The target is a bacterial lipoyl-binding domain-containing protein, of which the sequence shown may be a single domain. The site runs along its strand from L59 to E63, the loop from G55 to I58 that leads into it, and a neighbouring loop carrying P37, Y38 and A39.

Target sequence: MHSTVSRVAVEVGDSVKAGDVVIVLEAMKMEYTVTSPYAGVVTGLPAAEGSTVEGGAILAVIEEKDEQ

The binder is a nanobody, numbered sequentially along the chain rather than by an antibody scheme.

Starting design: QVQLVESGGGLVQPGGSLRLSCAASGSNFRINSNGWYRQAPGKQRELVAHIFSGGSTEYADSVKGRFTISRDNAKNTVYLQMNSLKPEDTAVYYCNEVWRIGNYVILTVNGPPYSWGQGTQVTVSS

Predicted complex (target, then binder):
């Protein structure tokens, strides 16, 4: 399945919380969000806006933050 | 392959307590972490609490001070102690496991690398 990265909502170094949108994808006339599972710091963002990605493609890397 | 089985749900009065259990079967997961999520009717599934094998925890603001997530590594079991329950806590509660490399999670087109349990119903009603 092919998806288009319609938006990258974060930058490397950003802090995120559980549920924060990281990437928005568009496929088959639908948008869906890829969100962080927990609080962390974005350490990798191989996905680029406007690019087409295949199933299993790595979009982002989140490092867990021991956060209050 | 990880299999997750929740138990401990039920009907409870407001102000009451429940303890949910999530038994994980499979190999000991060196890097995996665990979470509890809930989904109320008409709402999206939301994180309630998360715990790493090293003990780091995170809670949704709506449950801080009332819920406690913990692990028993000897039993491969994750718990959610829920105190001071409110009608708004009514939902199906799911446990999950997140595959990790160290403290990192890799997000793909399919989202985080989750494994999910079947869910257990919690109903808080007078």

The binder's CDR3 lies alongside the target strand and pairs with it backbone to backbone, while CDR2 meets the target's Y38, A39 and E64. All structures and binding outcomes here are computed, and none has been measured. Each step edits the working design, the best so far, which at first is the starting design.

## Step 1: positions 108 and 109

In CDR3, T108 rests on the target's G56 and A57, while V109 touches L25, V53, G55 and L59 and forms a backbone hydrogen bond with A57. Do T108->N and V109->P weaken the predicted interaction?

Yes, it weakens, and both edits are dropped. The variant has no reliable pose. Proline lacks a backbone NH and may disrupt the pairing with A57, though the asparagine could also contribute.

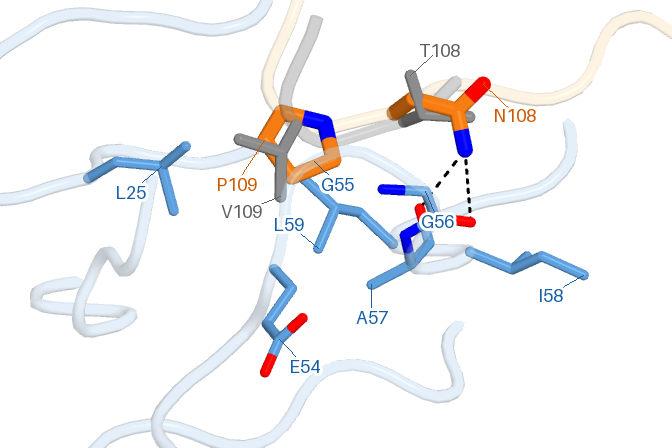
T108->N and V109->P near the target's L25 and G55 to L59, with old side chains gray, new ones orange and target residues blue. In every panel, a dashed line is a polar contact in that particular model; a bond that most other predictions lack is treated as absent in the text.

## Step 2: positions 107 and 110

The binder's L107 sits against the target's V22, V34, A60 and I62 and pairs with the backbone of L59 and A60. N110, also in CDR3, only grazes G56. With L107->P and N110->S, would the binder lose grip in the model?

Yes, its predicted grip loosens, and neither edit stays. No dependable pose emerges. Proline is the likelier cause, since it removes both a hydrophobic anchor and a backbone donor.

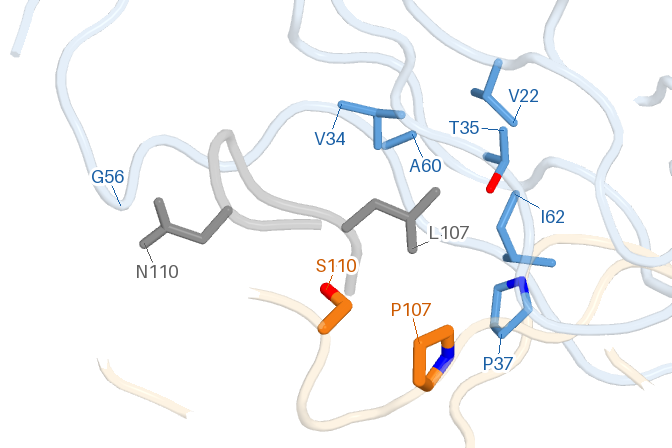
L107->P and N110->S, laid onto the earlier pose, near the target's V22, V34, G56, A60 and I62.

## Step 3: positions 105 and 109

V105 in CDR3 touches the target's P37, Y38 and I62 and pairs with the I62 backbone. V109 lies against L25, V53, G55 and L59. Is it true that V105->A with V109->F would impair predicted recognition?

True, predicted recognition suffers, and the pair is set aside. The binder cannot be placed with confidence. Phenylalanine may be too bulky here, or alanine may give up useful packing; this step cannot separate the two.

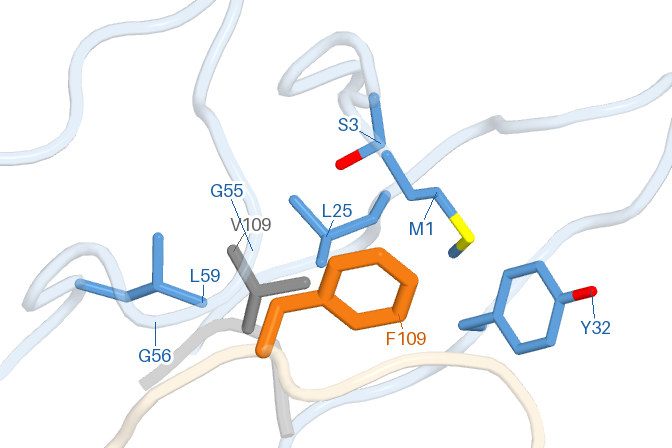
V109->F among the target's M1, S3, L25, Y32, G55 and L59.

## Step 4: positions 52 and 105

F52 in CDR2 leans on the target's Y38 and E64, and V105 meets P37, Y38 and I62. Do F52->Y and V105->A weaken the modelled interaction?

No, the modelled interaction tightens, and both edits enter the working design. Y52 keeps the old contacts and hydrogen-bonds to the target's A39 backbone, while the binder's E58 loses its bond there and H50 leaves Y38. A105 gives up packing on P37 and I62, but keeps the I62 pairing and gains a backbone hydrogen bond to Y38.

A smaller side chain may let the chains settle closer, although neither edit can take sole credit. Since alanine is acceptable here, V109->F becomes the main suspect in step 3.

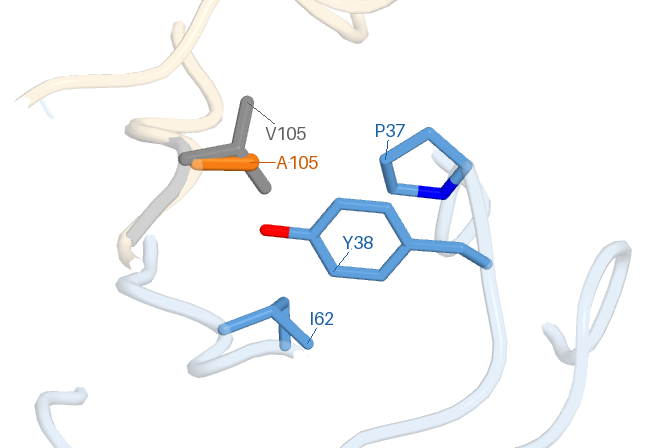
V105->A beside the target's P37, Y38 and I62.

## Step 5: positions 53 and 112

In the working design, S53 in CDR2 hydrogen-bonds to the target's E64 through both backbone and side chain. P112 in CDR3 rests against P37. Would a variant with S53->P and P112->A be expected to lose grip?

Yes, its predicted grip loosens greatly, and it is discarded. Its pose is uncertain. Proline at 53 cannot donate the serine's hydrogen bonds, and alanine at 112 may relax a bend that positions CDR3.

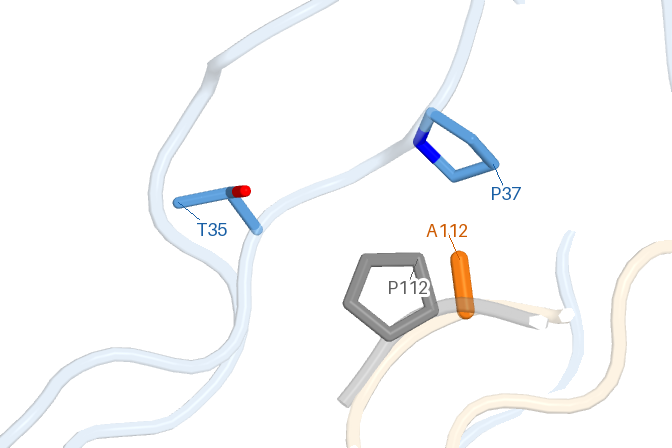
P112->A next to the target's T35 and P37.

## Step 6: positions 56 and 112

The binder's S56, in CDR2, just brushes the target's E67, and P112 contacts P37. S56->D with P112->V would impair predicted recognition: true or false?

True, and the predicted loss is large, so the working design stands. Again there is no trustworthy pose. This variant and the last both replace P112, which suggests that its rigid ring matters, but the added negative charge cannot be excluded here.

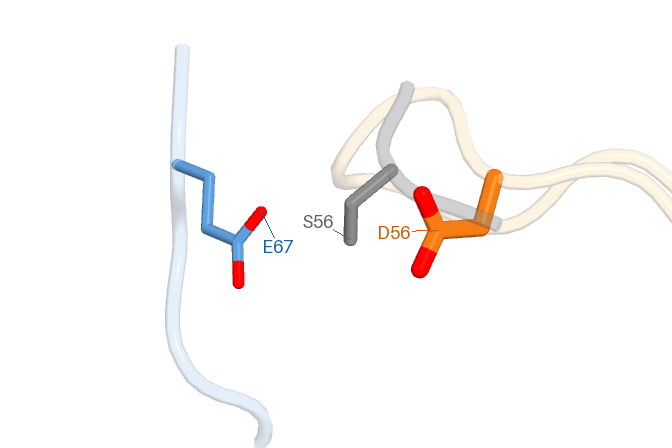
S56->D near the target's E67.

## Step 7: position 99

W99 in CDR3 makes no consistent contact with the target. Does W99->H weaken the computed interaction?

No, the computed interaction strengthens, and H99 is carried forward. The histidine makes no consistent contact either, so contacts do not explain the gain. The smaller ring might help the loop adopt its bound shape.

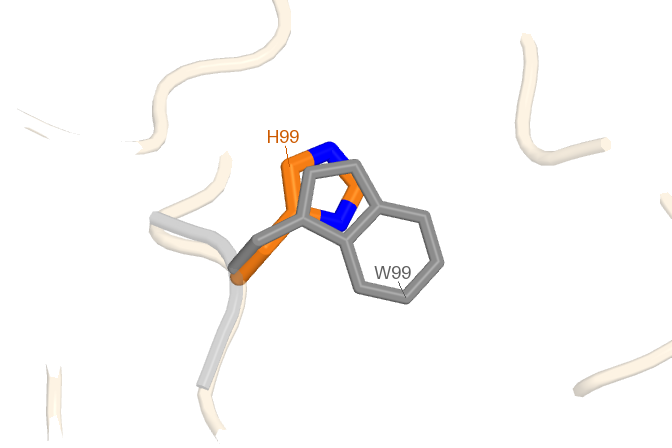
W99->H, with no target residue close enough to be drawn.

## Step 8: positions 52 and 104

The binder's Y52 touches the target's Y38, A39 and E64 and hydrogen-bonds to the A39 backbone. Y104 in CDR3 lies over T43, V61 and E63. If Y52->F and Y104->K were made, would the modelled grip loosen?

No, it is predicted to tighten, and both edits are kept. F52 still meets Y38 and E64, and the binder's E58 regains its bond to A39, while S33 and S53 lose theirs to E64. K104 retains contact with V61 and E63.

Lysine plausibly suits this spot, with a hydrocarbon stem for the valine and a positive tip near the glutamate, although no salt bridge is seen and the edits are not separated. The tyrosine hydroxyl from step 4 appears dispensable.

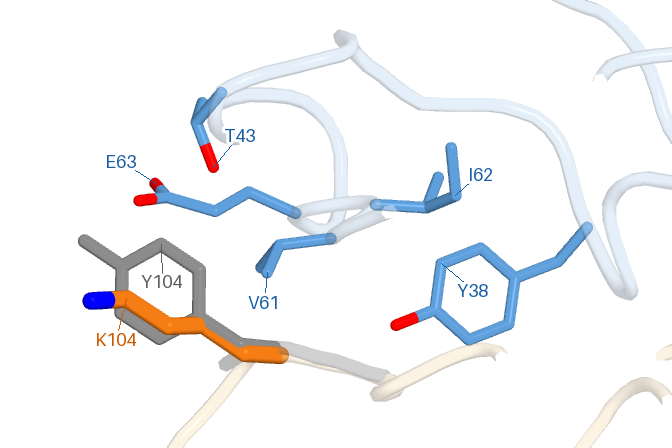
Y104->K near the target's T43, V61 and E63.

## Step 9: position 56

The binder's S56 still makes only glancing contact with the target's E67. Is it true that S56->D alone would impair predicted recognition?

Not true; predicted recognition improves, and D56 joins the working design. The aspartate lies near the target's E64, a like charge that would ordinarily repel it, so the contacts offer no explanation. The result points toward P112->V as the problem in step 6, though the working design has changed since then.

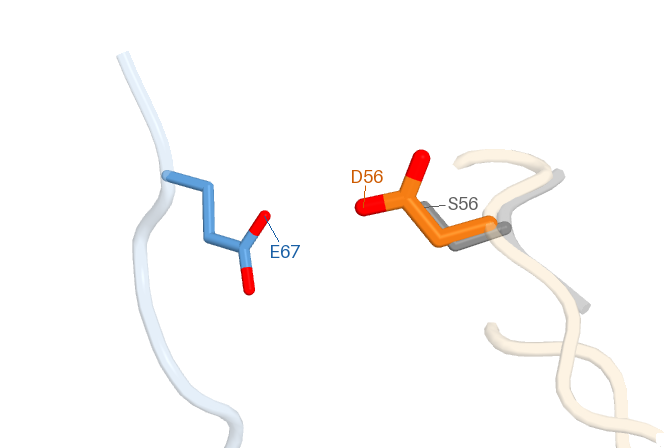
S56->D shown with the target's E67.

## Step 10: positions 100 and 114

R100 in CDR3 lies against the target's Y38 and forms a salt bridge with E64. Y114 touches P37. Do R100->A and Y114->E weaken the predicted interaction?

Yes, severely, and both are rejected. The model finds no convincing pose. Alanine cannot make the salt bridge, and glutamate replaces a ring suited to proline packing with a negative charge near an acidic target. Either could account for the loss.

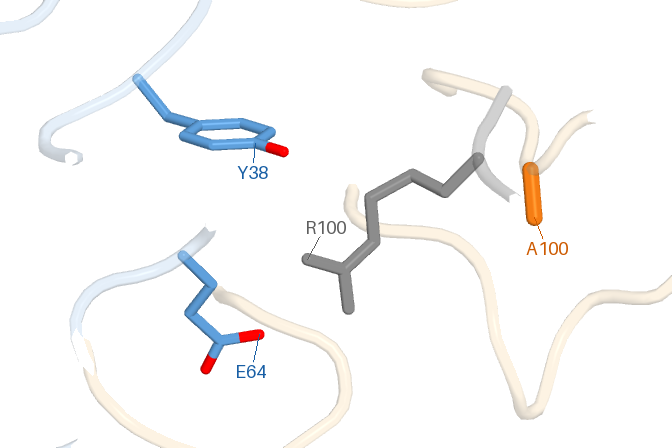
R100->A, laid onto the earlier pose, beside the target's Y38 and E64.

## Step 11: position 109

The binder's V109 now contacts the target's L25, V53, G55, A57 and L59 and pairs with the A57 backbone. Would the V109->A variant lose grip in the model?

No, its predicted grip stays about the same, and the working design keeps valine. A109 loses the hydrophobic contacts but holds the A57 bond, and both it and N110 gain backbone hydrogen bonds with G55. Closer backbone pairing seems to compensate for the lost packing.

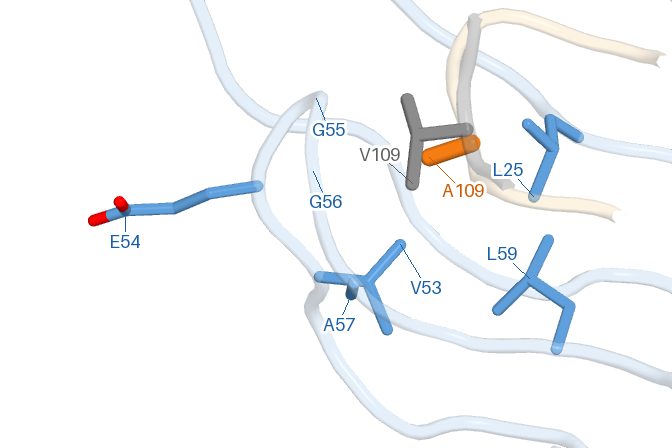
V109->A near the target's L25, V53, G55, A57 and L59.

## Step 12: positions 107 and 108

The binder's L107 nestles among the target's V22, V34, P37, A60 and I62, with T108 on G56 and A57. L107->W with T108->L would impair predicted recognition: true or false?

True, predicted recognition falls sharply, and neither edit is retained. No pose can be trusted. Tryptophan may overfill the space that leucine fits, and position 108 loses the beta-branching that favors an extended strand.

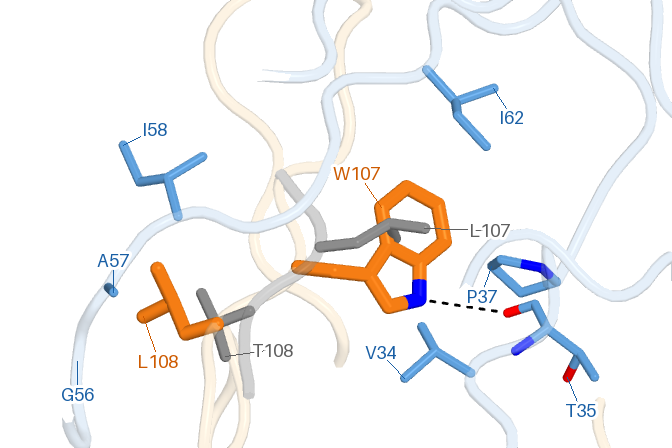
L107->W and T108->L near the target's V34, P37, G56, A57 and I62.

## Step 13: positions 33 and 109

S33 in CDR1 skims the target's Y38, while V109 sits against L25, V53, G55, A57 and L59. Do S33->T and V109->F weaken the computed interaction?

Yes, the computed loss is large, and the edits are dropped. The binder's placement is unresolved. Phenylalanine at 109 has now fared poorly with two different partners, whereas alanine is tolerated, which suggests a size limit.

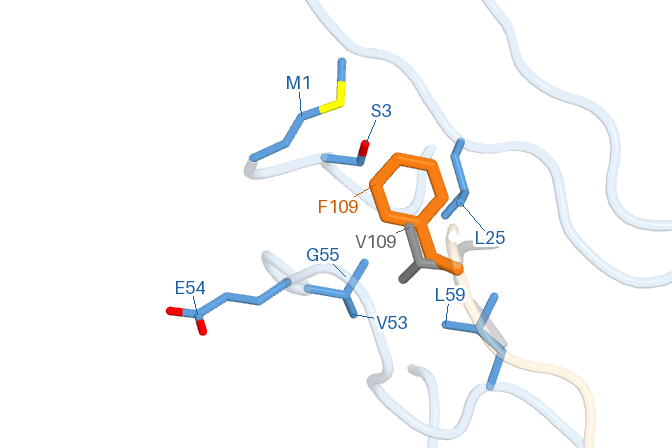
V109->F beside the target's M1, S3, L25, V53 and L59.

## Step 14: position 106

I106 in CDR3 lies across the target's I58 and V61. If I106->P were made, would the modelled grip loosen?

Yes, it is predicted to loosen greatly, so isoleucine stays. P106 still touches I58 but no longer reaches V61. The binder's N103 also loses its backbone hydrogen bond to Y38, and V109 loses contact with V53. Changes on both sides suggest that proline distorts the paired strand as well as removing packing.

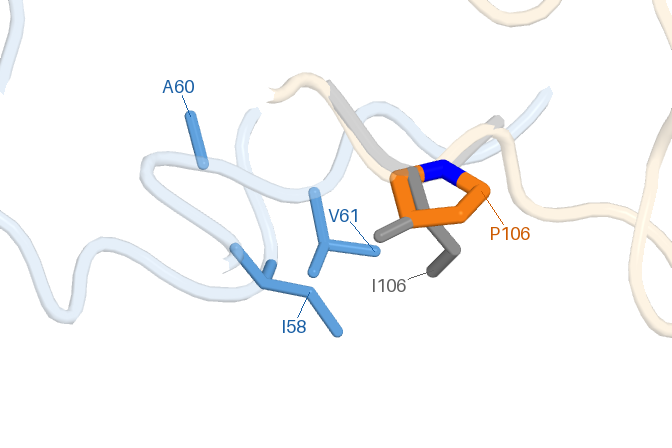
I106->P against the target's I58, A60 and V61.

## Step 15: positions 50 and 114

H50 in CDR2 rests on the target's Y38, and Y114 on P37. Is it true that H50->V with Y114->V would impair predicted recognition?

True, by a wide margin in the prediction, and both rings are kept. The variant lacks a credible pose. Short, branched valines probably cannot cover P37 and Y38 as flat rings do, though their separate effects are unknown.

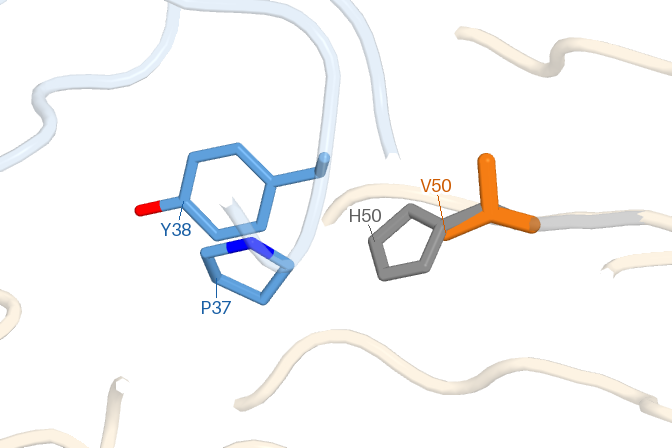
H50->V, laid onto the earlier pose, near the target's P37 and Y38.

## Step 16: positions 58 and 108

The binder's E58, in CDR2, touches the target's A39 and hydrogen-bonds to its backbone. T108 contacts G56 and A57. Do E58->M and T108->S weaken the modelled interaction?

Yes, it becomes much weaker in the model, and the pair is discarded. The pose is again in doubt. Methionine is a poor substitute for a carboxylate as a hydrogen-bond acceptor, and serine lacks threonine's branching. Every replacement of T108 has come with another edit, so its role remains an inference.

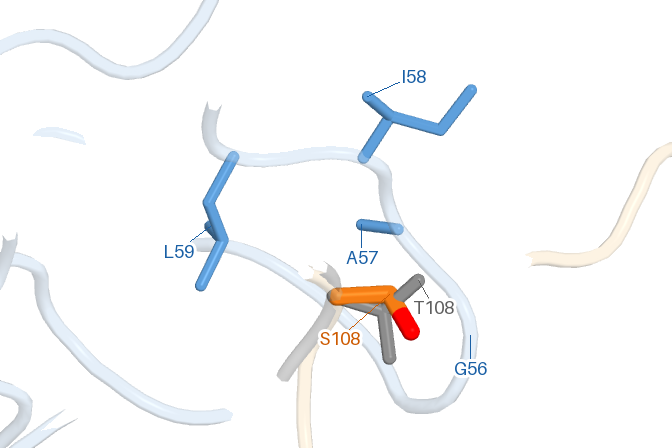
T108->S alongside the target's G56 to L59.

## Step 17: positions 33 and 52

The binder's S33 lightly touches the target's Y38, and F52 presses on Y38 and E64. With S33->R and F52->I, would the binder be expected to lose grip?

Yes, its predicted grip loosens greatly, and neither edit is adopted. R33 reaches Y38 and forms a salt bridge with E64, but I52 scarcely meets Y38. The binder's H50 also leaves Y38, and E58 loses its bond to A39. The new salt bridge apparently cannot offset the disturbed CDR2 contacts, whether these stem from the missing ring or from crowding by arginine.

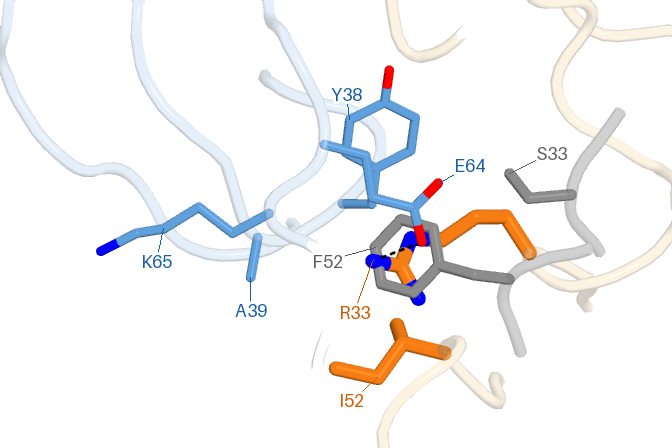
S33->R and F52->I around the target's Y38, A39, E64 and K65.

## The resulting design

The best design overall is the one from step 9, which differs from the start by S56->D, W99->H, Y104->K and V105->A. It is predicted to bind far better than the starting design, and its modelled interface is confident.

Final design: QVQLVESGGGLVQPGGSLRLSCAASGSNFRINSNGWYRQAPGKQRELVAHIFSGGDTEYADSVKGRFTISRDNAKNTVYLQMNSLKPEDTAVYYCNEVHRIGNKAILTVNGPPYSWGQGTQVTVSS

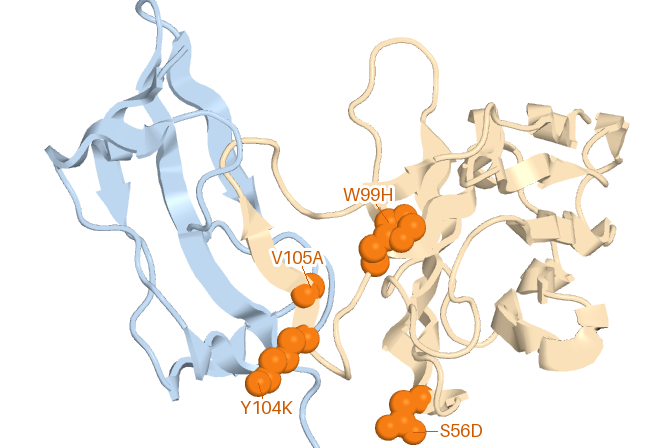
The whole final complex, with the target pale blue, the binder pale orange and the side chains that differ from the start as orange spheres.

## What this target wants

The predictions favor an extended CDR3 from binder positions 103 to 109, paired with the target's backbone between A57 and E64. Along it they favor lysine at 104 near E63, a small residue at 105 beside Y38, isoleucine at 106 over I58 and V61, leucine at 107 in the hydrophobic patch, threonine at 108, and valine or alanine at 109.

Around the target's P37 and Y38, they favor rings: the binder's H50, F52 or Y52, P112 and Y114. They also favor keeping the binder's R100 for the target's E64, and E58 for the A39 backbone. Most of these preferences rest on paired edits and are tentative. H99 and D56 each help as single edits, for reasons the contacts do not reveal.

The predictions argue against proline within the paired strand, large aromatics at 107 or 109, and giving up ring packing on Y38 in exchange for a salt bridge.